# Designing a minibinder against a VOC domain-containing protein

Target, a VOC domain-containing protein from Pseudonocardiaceae: MAQRLFAIMQVADLPRSREFFTAIGLRFDPDFTNDNFASMQVGDAQVILHIESSFEVVTRKRPVDTQDETEAVFGIFVDSRDDVEHIVDRAVSAGGREHSPPWDANFFYQRVFEDLDGHQWEICWVKNAPAS

Starting binder, 93 residues: GEAIEAAIETLEDMAENDLEAFREASAEFVDAIITGESVEFEGETFSAEEAFEVMSEAIERILDANPGGSASEELFEVIILTLLGMRNSPYRQ

Structure prediction before any mutation:
């Protein structure tokens, strides 16, 4: 079996976060969604959102304060510059915040947003990427 | 000028013919770009700004030389790691 990544992150308002990530095109597993957590698939990886209380139970730690600090960055490679535009525009429209100016080169396009809880997401396109 | 063009051409040749050398050189350039320090390459010294210029042009030429996604997975991995290390650089255009 190939290794597959999962990540767990804390969200303050799970229903709002579900709306946010749905708006940018991610799907939640209806069989693994309740008041405490929701699982979404990003490519072959799973990202599991937890409310604070369930996050603390499963990790035995408090979440970091993401307002002025970050511990990790999430990145998604997409198939086109238009995909970068669509995802980030939808994220901002859904209440996210563009983090930094875009990097726009002939061979690379990147836009960066923070989700509702301050997690940093980088959406990237590279010219002539091999097919996955 | 001339030293910059030679460095670009050497990086292109490494990407095609000596991937391990390309990986090592790319990491050194990225380190210089991140730290703002100079890098030594092929007997020349490049400022961080020059290192960004050299690597950006080399990557563009390498990607253009591999149309339709024809680059190997190993080469593309180095290109991705390099681009990610260059992000948020003050030298971007």
């Amino acid at each position: 079996m190939a290794q597959r990544l999962f990540a767990i992150m804390q969200v303050a308002d799970l229903p709002r976060s579900r709306e946010f990530f749905t708006a940018i095109g991610l799907r939640f597993d209806p069989d693994f969604t309740n008041d405490n957590f929701a699982s979404m698939q990003v490519g072959d990886a799973q990202v599991i959102l937890h409310i604070e209380s369930s996050f603390e139970v499963v990790t035995r730690k408090r979440p970091v304060d993401t307002q002025d600090e970050t511990e990790a960055v999430f990145g998604i490679f997409v198939d086109s510059r238009d995909d970068v535009e669509h995802i980030v525009d939808r994220a901002v429209s859904a209440g996210g915040r563009e983090h930094s100016p875009p990097w726009d080169a002939n061979f690379f396009y990147q836009r960066v947003f923070e989700d509702l809880d301050g997690h940093q997401w980088e959406i990237c396109w590279v010219k002539n990427a091999p097919a996955s | 000028g001339e030293a910059i063009e030679a460095a670009i051409e050497t990086l292109e040749d490494m990407a095609e013919n000596d991937l391990e050398a390309f990986r090592e050189a790319s990491a050194e350039f990225v380190d210089a770009i991140i730290t703002g320090e100079s890098v030594e390459f092929e007997g020349e010294t490049f400022s961080a700004e020059e290192a960004f210029e050299v690597m950006s042009e080399a990557i563009e030429r390498i990607l253009d030389a591999n149309p339709g996604g024809s680059a190997s997975e190993e080469l593309f991995e180095v290109i991705i790691l390099t681009l990610l290390g260059m992000r948020n650089s003050p030298y971007r255009q």

The site combines strand residues of the target (F77, W103, F108, Q110, E122 and V126) with the N106–F107 loop and the K127–A131 tail. The binder's helix 3 lies against target F107 and the start of the tail, while helix 4 covers F77, W103, F108 and V126. All structures and binding effects here are computed, and none is measured.

Each step mutates the best design so far. Mutated residues always belong to the binder, and their contact partners to the target.

## The edges of the site

Step 1 combines A71I and E73P. A71, in the loop before helix 4, only grazes target P130, and E73 has no stable partner. Compared with the starting design, the pair produces tighter predicted binding, and both are kept. I71 now rests against P130, and binder F52 gains contact with target W103. P73 has no steady partner either, though proline often suits the start of a helix. Either mutation could be responsible.

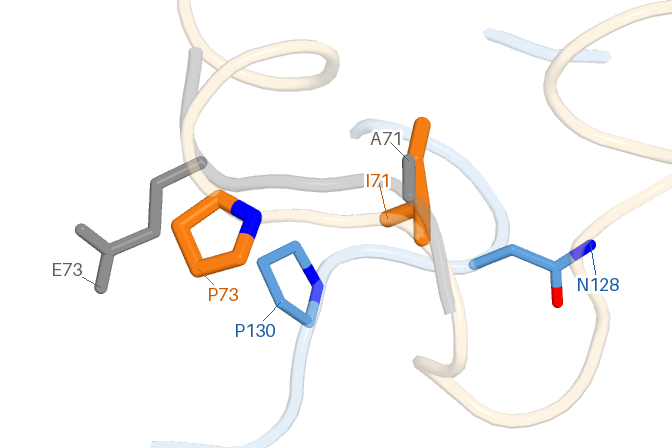
A71I and E73P near target N128 and P130, with old side chains gray, new ones orange and target residues blue. These views use one predicted model apiece and draw its polar contacts as dashes; the text follows the consensus of the predictions, so the two can differ.

Step 2 makes D64T, G69K and R92F. D64 forms a salt bridge with target K127, G69 skims the tail, and R92 leans on W103. Of the two designs, the best so far is predicted to be much the better binder. The variant has no reliable modelled placement on the target. Threonine cannot keep the salt bridge, which may matter, but the three effects cannot be separated.

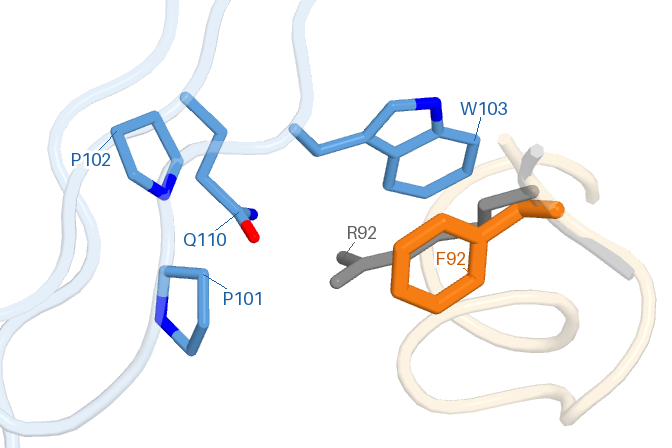
R92F with target P101, P102, W103 and Q110.

Step 3 tests G69K alone, where glycine lightly brushes target N128 through A131. Owing to this mutation, the modelled complex weakens. K69 lies against A131, but binder F52 loses its contact with W103. Glycine allows backbone angles that other residues resist, so the loop may need that freedom more than an added contact.

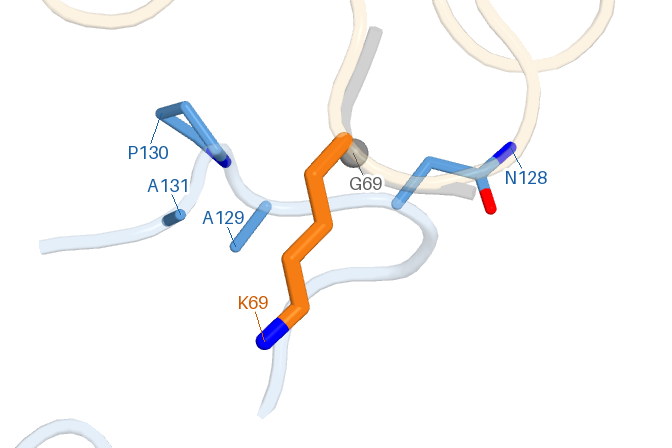
G69K beside target N128, A129, P130 and A131.

## Helices 3 and 4 and the loop between them

Step 4 pairs P67F with L83A. P67 hardly reaches target N128, whereas L83 nestles among F107, F108 and V126. With these mutations, the target is expected to find the binder a looser partner. F67 adds no real contact, and A83 retains only F108. Binder E60 and L63 also lose packing, despite new contacts from E60 to target K127 and from binder L84 to F108. An underfilled hydrophobic patch is the likely cost, although P67F may contribute.

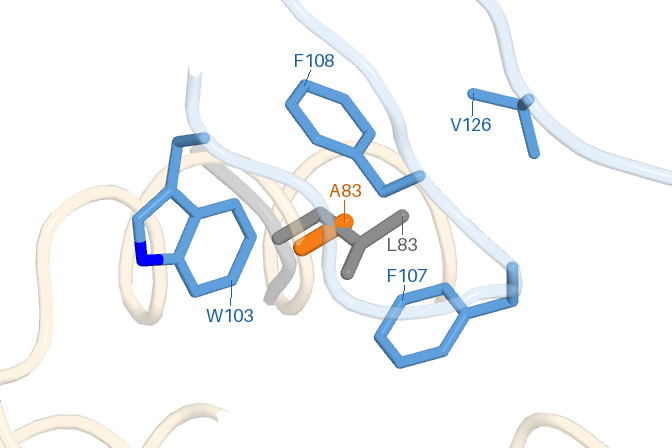
L83A among target W103, F107, F108 and V126.

Step 5 brings F52Y, E60Q and G69Q. F52 sits against target W103, E60 hydrogen-bonds to N106 and touches F107, and G69 skims the tail. Compared with the best design so far, the trio produces much looser predicted binding. Y52 largely loses W103, Q60 keeps the hydrogen bond, and Q69 reaches P130 and A131. These modest shifts do not explain so large a drop.

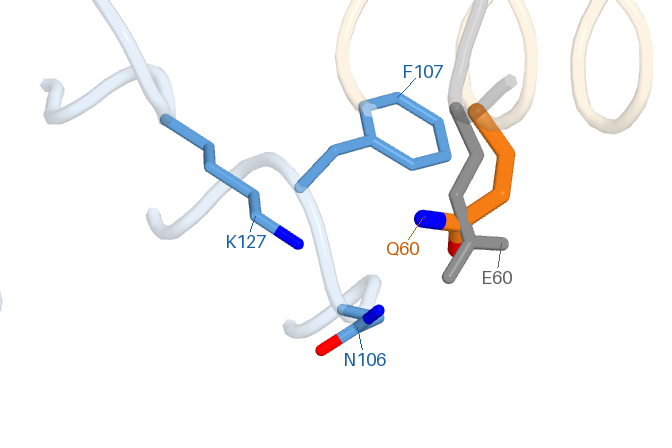
E60Q with target N106, F107 and K127.

Step 6 makes F52Y and G69E, again changing the ring against target W103 and the glycine by the tail. Between this variant and the best design so far, the prediction favors the latter. Y52 again scarcely meets W103, while E69 lies against P130 and A131. The added hydroxyl, the lost glycine or both could be to blame.

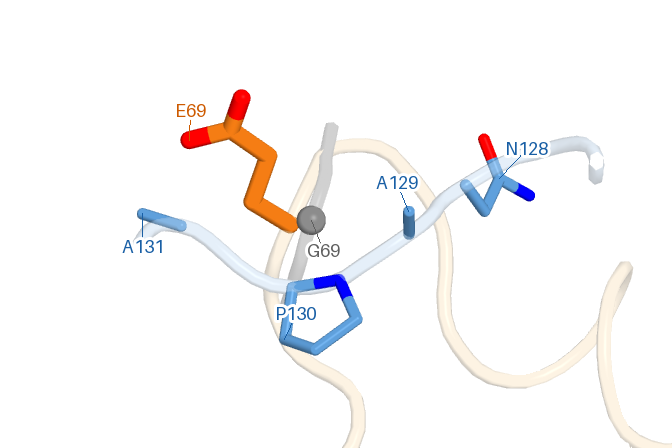
G69E beside target N128, A129, P130 and A131.

Step 7 is I80Q, in helix 4, where isoleucine contacts target F77 and V126. Owing to I80Q, the modelled complex strengthens, and the mutation is carried forward. Q80 keeps F77 but gives up V126. Meanwhile, binder G69 gains a backbone hydrogen bond with target A131, and binder P73 settles against P130. Replacing a branched side chain with a flexible polar one may let the binder sit better against the tail.

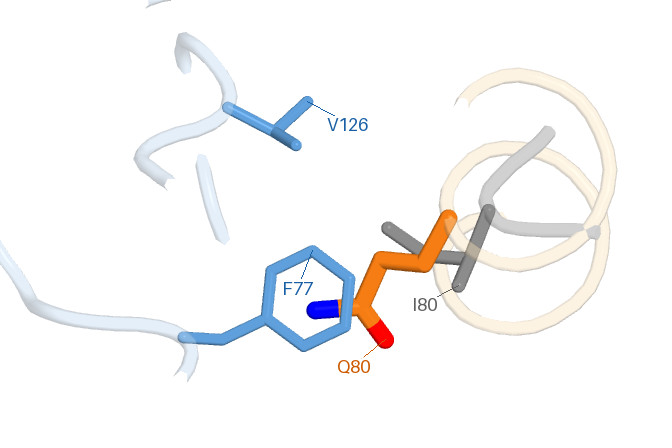
I80Q with target F77 and V126.

Step 8 applies G69K now that the glycine's backbone bonds to target A131. With lysine there, the target is expected to find the binder a looser partner. K69 touches P130 and A131 but loses the hydrogen bond, while binder R92 gains one to the backbone of target P101. The result again suggests that the loop prefers glycine's geometry.

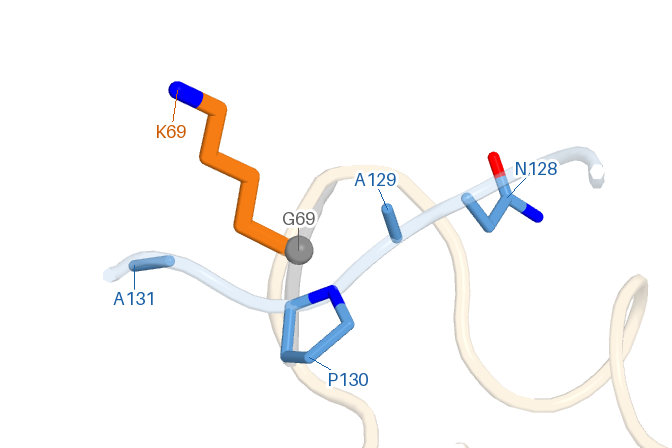
G69K beside target N128, A129, P130 and A131.

Step 9 combines A27V, N66H and F76Y. A27 has no lasting target contact, N66 grazes N128, and F76 lies across V126, A129 and P130. Compared with the best design so far, the set produces tighter predicted binding, and all three stay. Y76 preserves the ring's contacts and adds a hydrogen bond to the V126 backbone, while V27 and H66 gain no partners. The tyrosine hydroxyl is a plausible cause, but it is not tested alone.

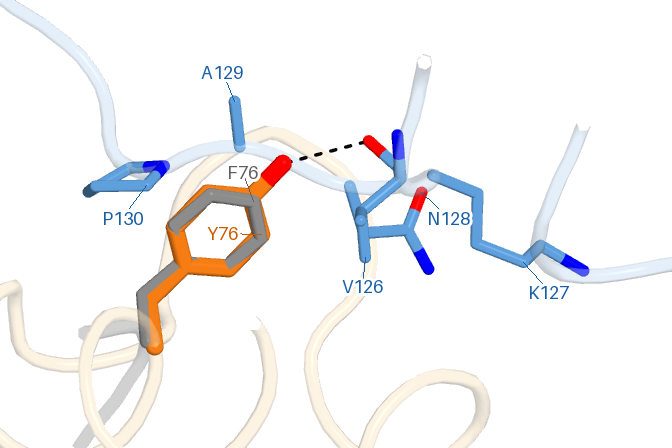
F76Y against target V126 through P130.

Step 10 pairs F29I, at a helix 2 position with no steady target contact, with G69K, at the backbone link to target A131. Of the two designs, the better predicted binder is the best so far. I29 stays clear of the target, and K69 keeps the hydrogen bond while contacting A129 through A131. The contacts do not explain the loss, which could reflect loop strain or altered packing within the binder.

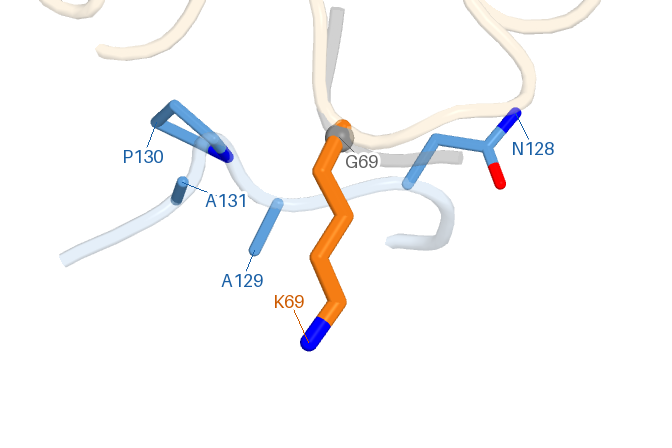
G69K beside target N128, A129, P130 and A131.

## Around target W103, Q110 and E122

Step 11 makes I34E, G69K and R87E. I34 has no stable target partner, and G69 bonds to A131. R87, just past helix 4, contacts W103 and Q110 and forms a salt bridge with E122. Owing to these mutations, the modelled complex weakens sharply. No dependable arrangement emerges, so there are no new contacts to read. A charge replacing hydrophobic I34 might disturb the binder's fold.

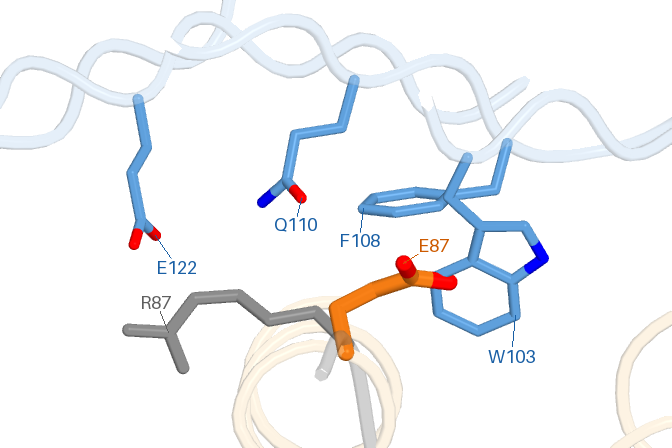
R87E near target W103, F108, Q110 and E122, with the variant laid onto the earlier design's pose.

Step 12 makes G69K, S70T and R87E. G69 and R87 start with those same partners, and S70 has none. With this set, the target is expected to find the binder an essentially unchanged partner, and it is not adopted. K69 keeps its backbone bond, and T70 adds no contact. E87 stays on W103 and hydrogen-bonds to Q110, close to the like-charged E122. Since G69K and R87E are tolerated together here, suspicion for step 11 falls on I34E.

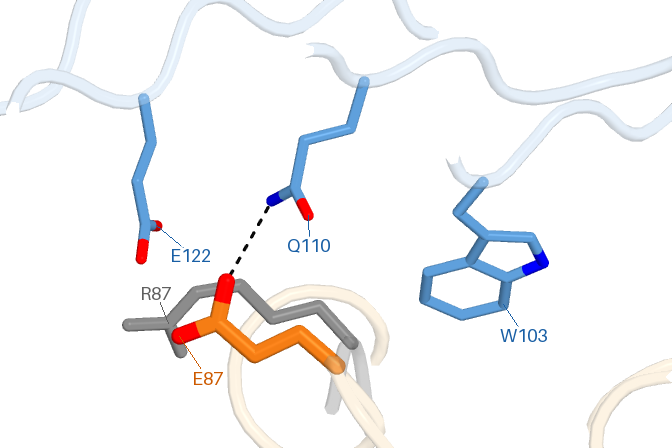
R87E with target W103, Q110 and E122.

Step 13 pairs G1S, at the binder's contact-free N-terminus, with R87E, which removes the salt bridge to target E122. Compared with the best design so far, this produces tighter predicted binding, and both are kept. S1 finds no partner, while E87 again touches W103 and bonds to Q110. In step 12, G69K may have masked a similar gain.

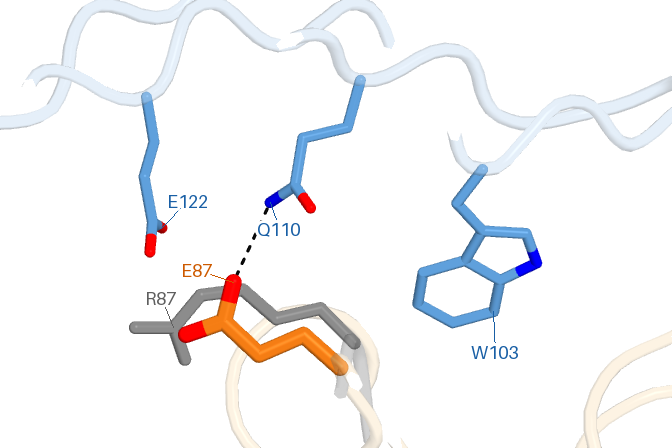
R87E with target W103, Q110 and E122.

Step 14 is the reversal, E87R, replacing the glutamate that touches target W103 and bonds to Q110. Of the two, the glutamate design is the better predicted binder. R87 regains the E122 salt bridge but lacks the Q110 hydrogen bond. This isolates position 87 and shows that glutamate is favored despite the neighboring negative charge. Perhaps the shorter side chain fits better, or the exposed salt bridge is worth little in water.

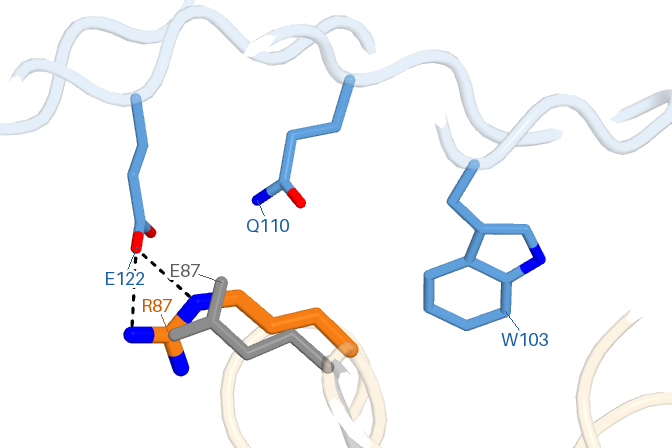
E87R with target W103, Q110 and E122.

Step 15 tries E87Y on the same glutamate, between target W103, Q110 and E122. Owing to E87Y, the modelled complex weakens. Y87 lies against Q110 and E122 but loses both the W103 contact and the hydrogen bond. Tyrosine and arginine each remove the like-charge pairing and each lack the Q110 bond, suggesting that this bond matters more than the repulsion.

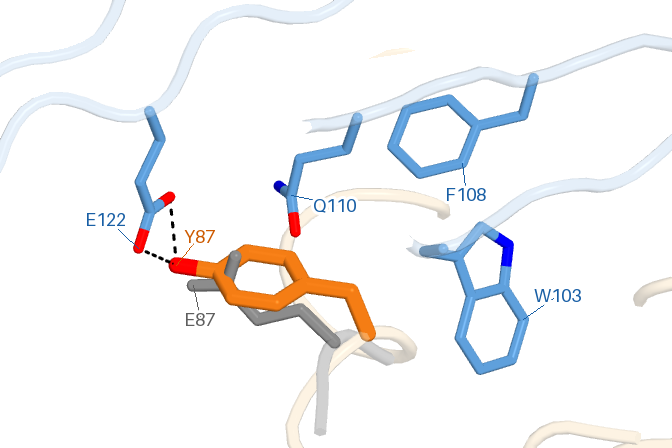
E87Y with target W103, F108, Q110 and E122.

## Across the interface

Step 16 combines E60M, I71L and L84A. E60 bonds to target N106 and touches F107, I71 rests on P130, and L84 covers F77. With these mutations, the target is expected to find the binder a far looser partner. M60 keeps F107 but loses the hydrogen bond, L71 only brushes N128 and P130, and A84 hardly reaches F77. Three anchors slacken together, which probably explains the drop, though their shares are unknown.

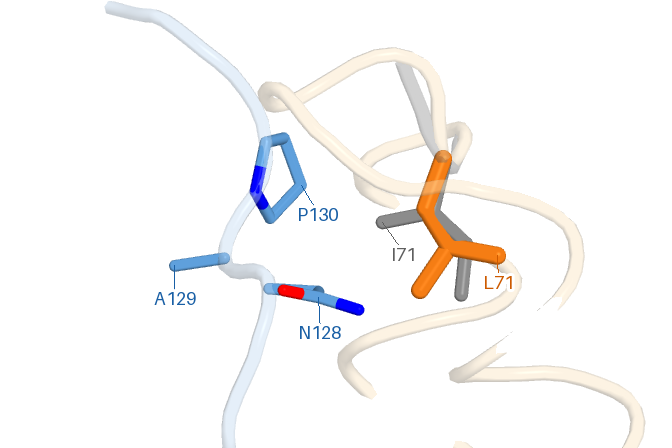
I71L beside target N128, A129 and P130.

## What this target wants

The best design overall comes from step 13 and carries G1S, A27V, N66H, A71I, E73P, F76Y, I80Q and R87E. It is predicted to bind far better than the starting design, with a confidently modelled interface.

Final binder: SEAIEAAIETLEDMAENDLEAFREASVEFVDAIITGESVEFEGETFSAEEAFEVMSEAIERILDAHPGGSISPELYEVIQLTLLGMENSPYRQ

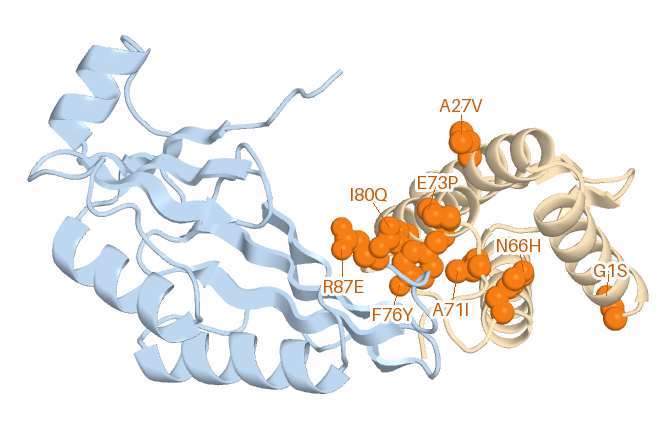
The final complex, with the target pale blue, the binder pale orange and side chains that differ from the start as orange spheres.

The predictions favor a hydrophobic center, with binder I59 and L63 on target F107, L83 among W103, F107, F108 and V126, L84 on F77, and M86 on W103. Along the target's tail, they favor a flexible glycine at binder position 69, I71 and P73 against P130, and a tyrosine at 76 that both packs and bonds to the backbone.

Polar side chains have their places too. Single mutations support glutamine over isoleucine at 80, and glutamate over arginine or tyrosine at 87, facing target Q110. Binder E60 and D64, paired with target N106 and K127, and binder R92, on W103, seem worth keeping, although they are changed only in combination.

The predictions argue against lysine at 69 and, less directly, against other side chains there, tyrosine at 52, alanine at 83 or 84, and a charge at 34. They also caution against assuming that a salt bridge to target E122, or more hydrophobic contact, must help.